Minibinder design review: the S1 motif domain of polyribonucleotide nucleotidyltransferase

The target was the S1 motif domain of polyribonucleotide nucleotidyltransferase from Chlamydia trachomatis serovar A.

Target sequence: GKVYNGRVTSIATFGVFVEVLPGKEGLCHISELSKQKVDNISDFVKEGDKLAVKLLSINEKGQLKLSHK

Starting binder: SMFLDFLEFIVEMNIEHSDDEDFKDAYTLVRRLLREGASADEIKRIVEEYIKDKSPHVRKEIEDFVDFIVKRIRRHEARLAAAQSQ

Every structure and outcome described here came from computation, and none from an assay.

1. The binder mutation F65H, in helix 4, was strongly disfavored by the calculation. In the starting design, F65 lay against target F14, whereas with histidine the binder could not be placed reliably on the target. The smaller, more polar ring was probably a poor partner for a hydrophobic phenylalanine. The starting design remained the parent.

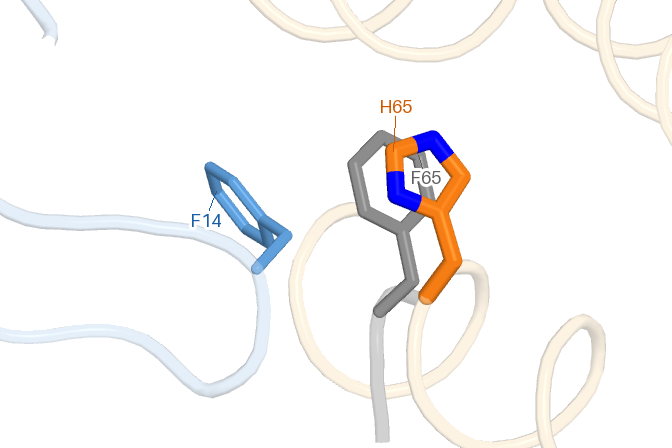
Binder F65H beside target F14, with the old side chain in gray, the new one in orange and the target residue in blue. Each close-up shows one of several predicted models, with close polar atoms joined by dashes; the discussion ignores those that don't recur across predictions.

2. M13E and H17Y, both in helix 1, together outperformed the parent in silico by a wide margin. Binder H17 had touched target H29 and hydrogen-bonded to S31. The longer tyrosine reached target H29, S31, E32 and K65, with its hydrogen bond now going to E32. Binder E13 kept methionine's contacts with target L27 and K65, putting a negative charge near the lysine. Elsewhere, binder D5 lost a backbone hydrogen bond to target Q63, and binder F9 lost contact with target K65. Wider coverage and complementary charge may both have helped. This variant became the parent.

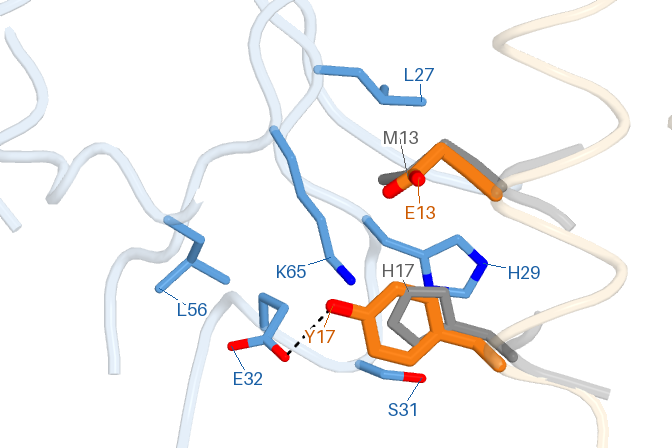
Binder H17Y and M13E with target L27, H29, S31, E32, L56 and K65.

3. S85N made no appreciable difference to the calculation. Neither serine nor asparagine kept up a contact with the target from this position at the end of helix 4, and the mutation was not retained.

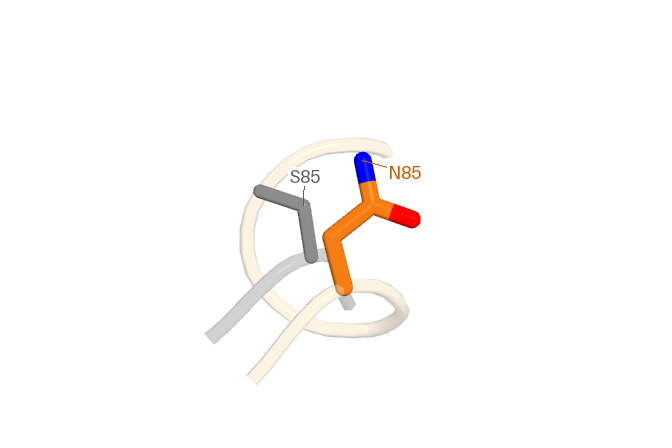
Binder S85N, with no target residue near enough to be drawn.

4. N14Q, in helix 1, badly underperformed the parent in silico. Both amides rested against target F14 and hydrogen-bonded to target H29, so the contacts did not explain the loss. One possibility is that glutamine's extra methylene made the same interactions harder to form without strain. The parent kept N14.

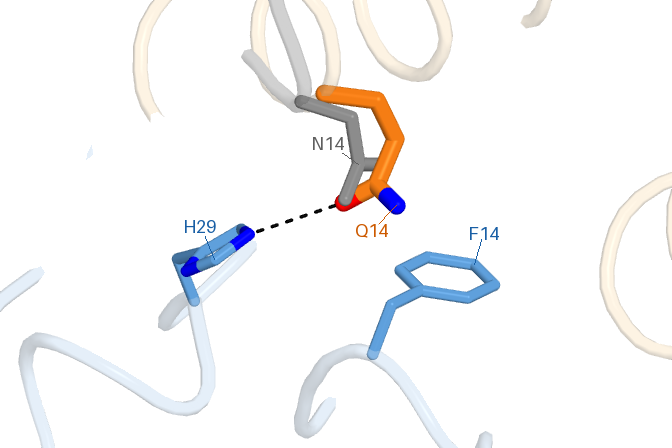
Binder N14Q with target F14 and H29.

5. The combination of F6W, E16I and F68Y came out about level with the parent. In helix 1, W6 kept the contact with target F17 and added target Q63, while I16 gave up a salt bridge and only grazed target K65. In helix 4, Y68 held on to target A12 and F14 but lost F17. Binder D5 regained its backbone hydrogen bond to target Q63. Gains may have offset losses, or each change may have mattered little. None was carried forward.

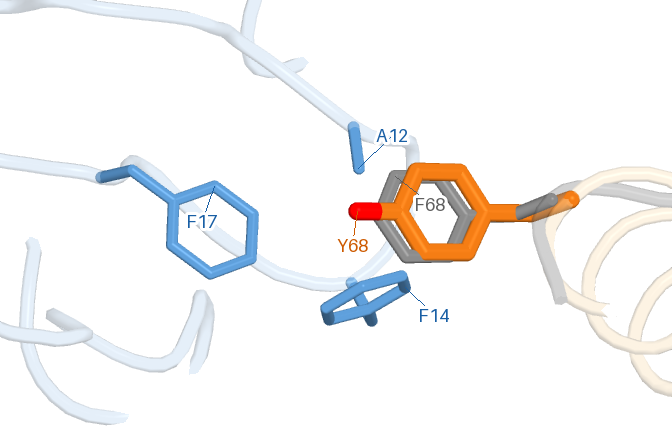
Binder F68Y with target A12, F14 and F17.

6. The calculation disfavored D5M, near the start of helix 1. Aspartate had both lain against target K61 and formed a salt bridge with it. Methionine preserved the contact but could not pair with the charge, which suggested that the carboxylate itself was useful here. D5 stayed.

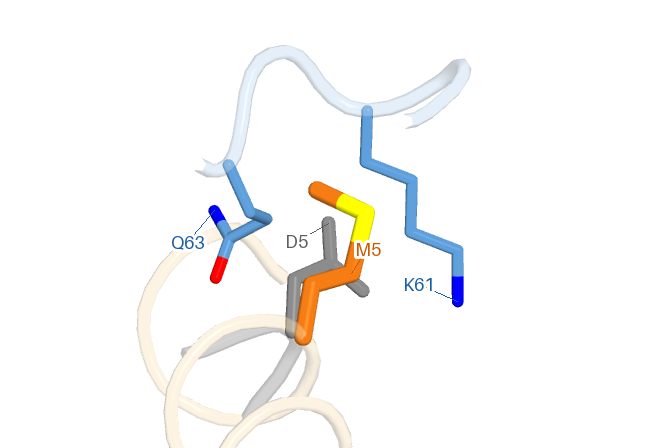
Binder D5M with target K61 and Q63.

7. A variant carrying E13R, E16L and F68E underperformed heavily in silico and was dropped. Binder R13 still touched target L27 and K65 but brought a positive charge close to that lysine, while L16 lost the salt bridge to it. Binder E68 set a carboxylate against the nonpolar target A12 and F14 and no longer reached F17, which binder R72 now touched. Binder F9 traded target L27 for K65, and binder Y17 lost target K65. Charge repulsion and poorer hydrophobic cover were both plausible causes, but could not be separated.

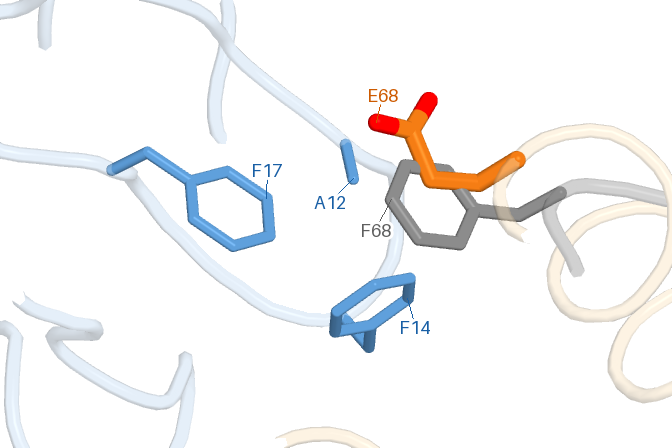
Binder F68E with target A12, F14 and F17.

8. E16R, F65L and R72E together were neither favored nor disfavored. Binder R16 replaced the salt bridge to target K65 with a like charge, but binder E13 formed its own bridge to that lysine, perhaps compensating. In helix 4, L65 still met target F14, suggesting that an aliphatic side chain could serve there, and E72 lost only arginine's glancing contacts with target S10 and F17. Binder D5 recovered its backbone hydrogen bond to target Q63, and target K65 touched binder F9 instead of Y17. The parent was unchanged.

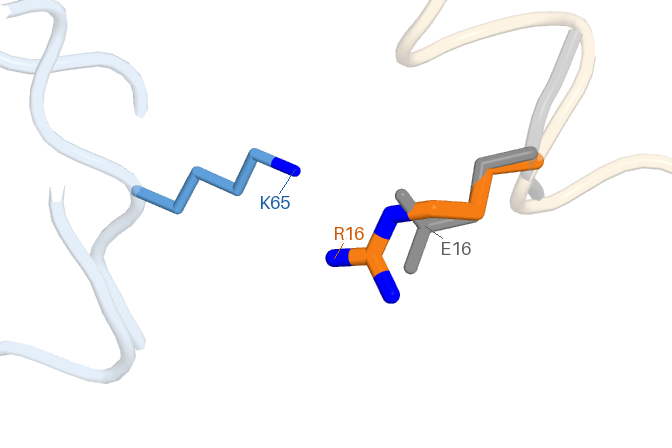
Binder E16R with target K65.

9. Pairing D5A with F9M in helix 1 was strongly disfavored by the calculation. In the parent, D5 formed the salt bridge to target K61 and F9 sat against target L27 and Q63, but the variant yielded no dependable model of the complex. Removing the charge and swapping a rigid ring for a flexible chain could each have contributed. Neither mutation was kept.

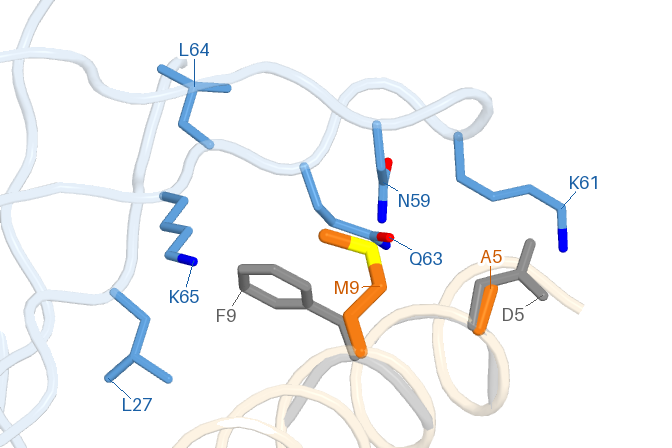
Binder F9M and D5A, laid onto the parent's pose, with target L27, N59, K61, Q63, L64 and K65.

10. F68W outperformed the parent in silico. Tryptophan touched the same target residues from helix 4 as phenylalanine had, namely A12, F14 and F17. No new partner accounted for the gain, although the larger ring may have covered this hydrophobic patch more fully. W68 joined E13 and Y17 in the new parent.

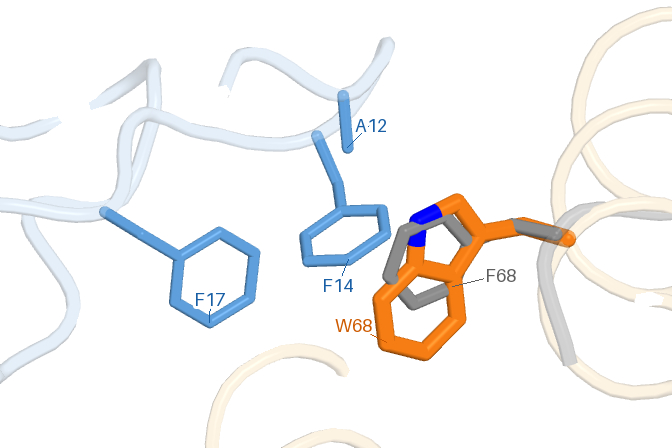
Binder F68W with target A12, F14 and F17.

11. With Y17N, the binder underperformed in silico by a large margin. Asparagine touched target H29 and hydrogen-bonded to S31, much as the original histidine had, but lost tyrosine's reach to target E32 and K65. Binder N14 also came away from target F14, and a new salt bridge from binder E13 to target K65 did not rescue the variant. This single mutation suggested that the long aromatic side chain mattered in its own right, and Y17 was retained.

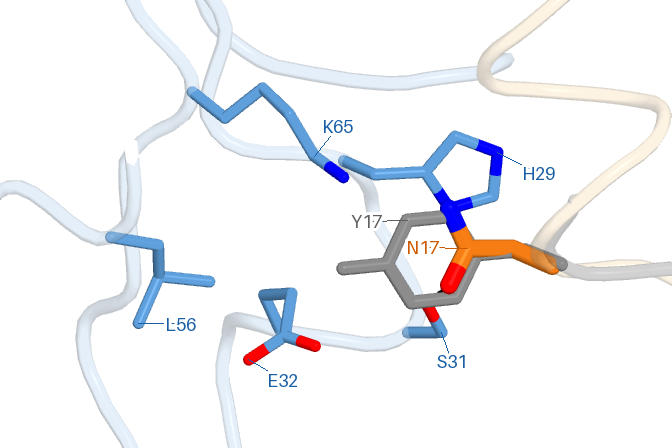
Binder Y17N with target H29, S31, E32, L56 and K65.

12. The calculation strongly disfavored D5N combined with E13G. Binder N5 stayed against target K61, with a hydrogen bond replacing the salt bridge, and added a backbone hydrogen bond to target Q63. Binder G13 lost target L27 and K65 and merely brushed H29. Binder N14 lost target F14, and target K65 again touched binder F9 in place of Y17. Two acidic groups were gone, and glycine tends to destabilize helices, so either mutation could have been responsible. Both were discarded.

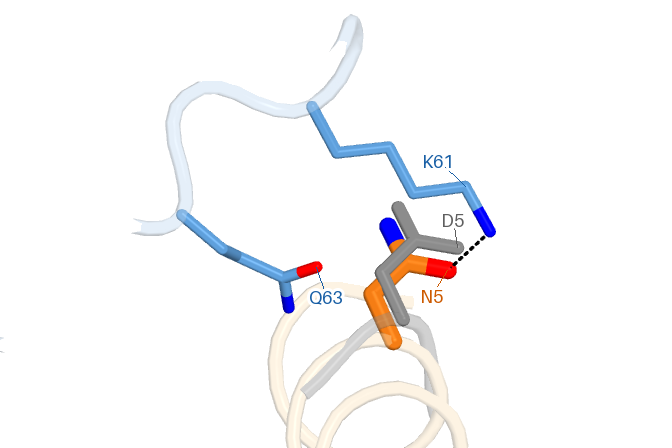
Binder D5N with target K61 and Q63.

13. F9Y with F65Q fell far short of the parent in silico. Binder Y9 kept target L27 and Q63 and added a hydrogen bond to the backbone of target L64, while binder Q65 still touched target F14. The contacts alone therefore gave no explanation. A polar side chain against target F14 would fit the earlier F65H result, but a cost from the tyrosine could not be excluded. The parent stood.

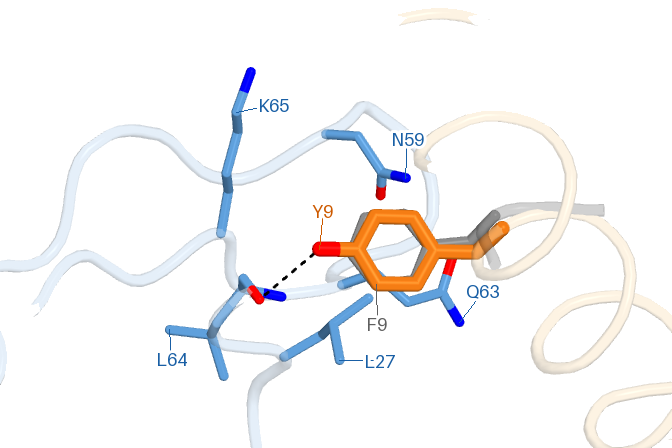
Binder F9Y with target L27, N59, Q63, L64 and K65.

14. Y50H left the computed outcome essentially unchanged. This helix 3 position made no lasting contact with the target as either tyrosine or histidine, and the mutation was not adopted.

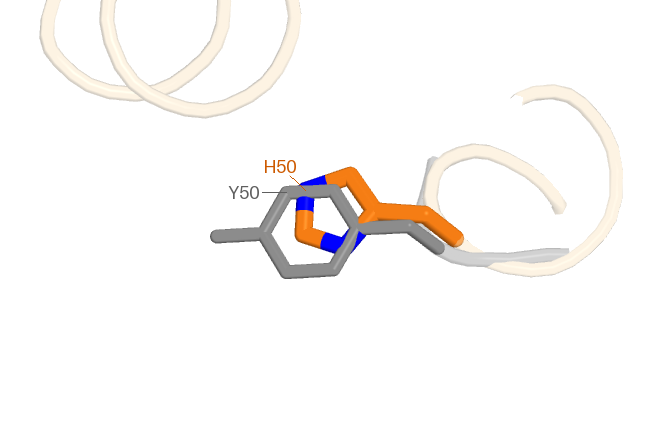
Binder Y50H, with no target residue close enough to appear.

15. The helix 1 mutations F9M and E16D were heavily disfavored by the calculation. The parent's F9 had met target L27 and Q63, and its E16 had paired with target K65, whereas the variant had no reliably predicted position on the target. Both variants containing F9M behaved this way, which cast suspicion on the loss of the ring, though the shorter acid at binder position 16 may also have mattered. Neither change was carried forward.

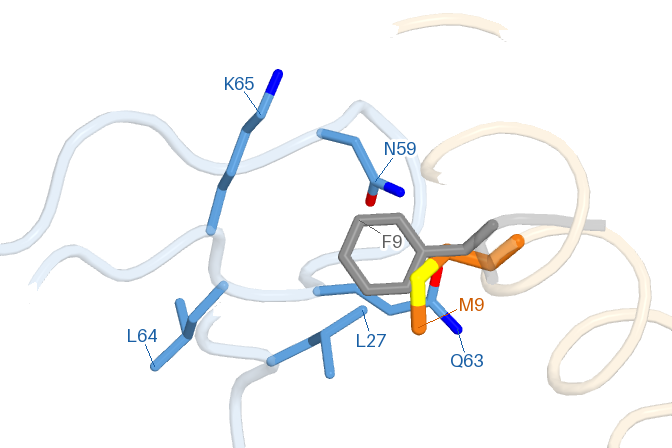
Binder F9M with target L27, N59, Q63, L64 and K65.

16. K24R, S39T and R75E together performed on a par with the parent in silico. They lay in helix 2, a loop and helix 4, respectively, and none engaged the target consistently before or after mutation. All were left out.

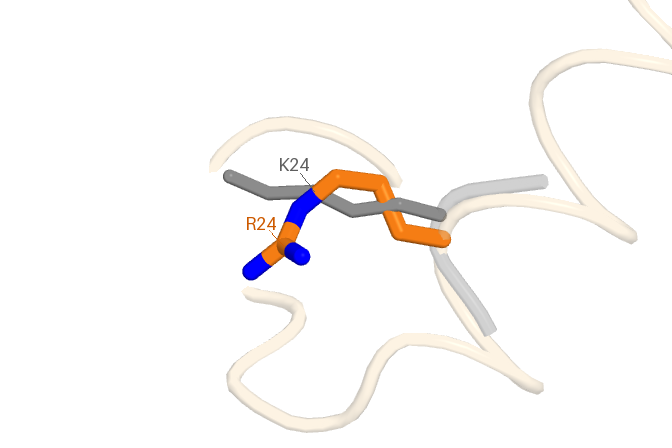
Binder K24R, with no target residue within drawing range.

17. The calculation favored the combination of I10V, E12D and F23V. In helix 1, V10 kept isoleucine's contacts with target F14 and F17 and also touched L27. Binder positions 12, in helix 1, and 23, in helix 2, had no stable target contact in either form. Binder D64 regained a contact with target T13 seen in the starting design. The smaller valine at position 10 may have let the helices settle differently against the target, but indirect effects of the other mutations were also possible. All three were kept.

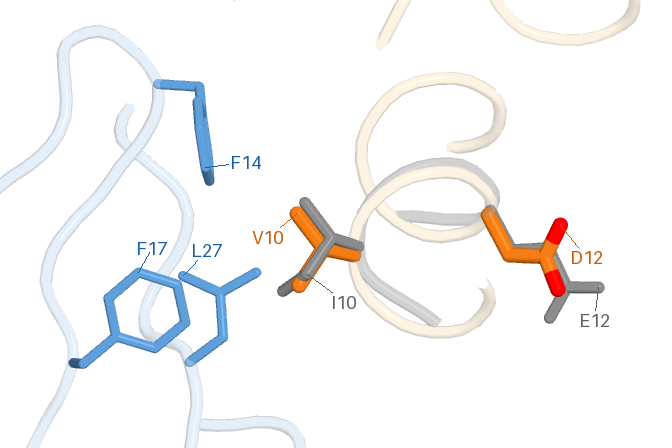
Binder I10V and E12D with target F14, F17 and L27.

Variant 17 was the best design overall, carrying I10V, E12D, M13E, H17Y, F23V and F68W. It far outperformed the starting binder in silico, and its interface was predicted with confidence.

Final binder: SMFLDFLEFVVDENIEYSDDEDVKDAYTLVRRLLREGASADEIKRIVEEYIKDKSPHVRKEIEDFVDWIVKRIRRHEARLAAAQSQ

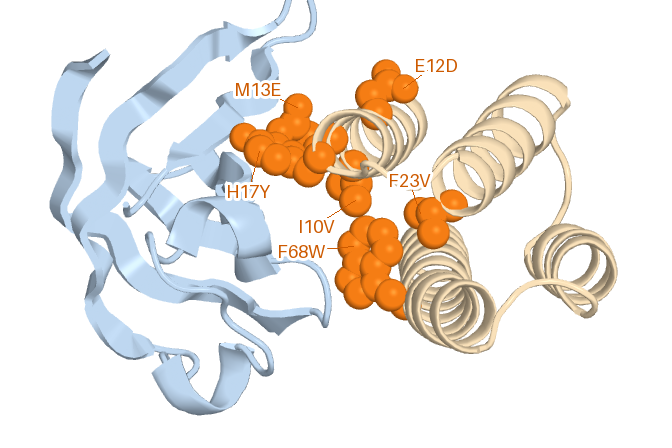
The final complex, with the target in pale blue, the binder in pale orange and the side chains that differ from the start as orange spheres.

The predictions favored a binder that covered target A12, F14, F17 and L27 with hydrophobic side chains from helices 1 and 4, here F6, F9, V10, F65 and W68. Tryptophan at binder position 68 was the only gain made by a lone mutation. Position 65 appeared to need a nonpolar residue, since leucine was tolerated in combination while variants with histidine or glutamine fared much worse. Every variant that replaced binder F9 was strongly disfavored, although each carried a second mutation, and V10 was likewise tested only in combination.

Around that patch, the calculation favored particular polar partners: binder N14 against target F14 and H29, binder Y17 reaching from target H29 to E32, and an acid at binder position 5 for target K61. Acids at binder positions 13 and 16 faced target K65, and E16 seemed replaceable in some combinations that kept E13. Mutations confined to positions away from the interface made little difference. On these predictions, the changes to avoid were lengthening binder N14, trading Y17 for a short polar residue, neutralizing D5 and, less certainly, replacing F9, making position 65 polar, putting a charge at position 68 or stripping both acids from beside target K65.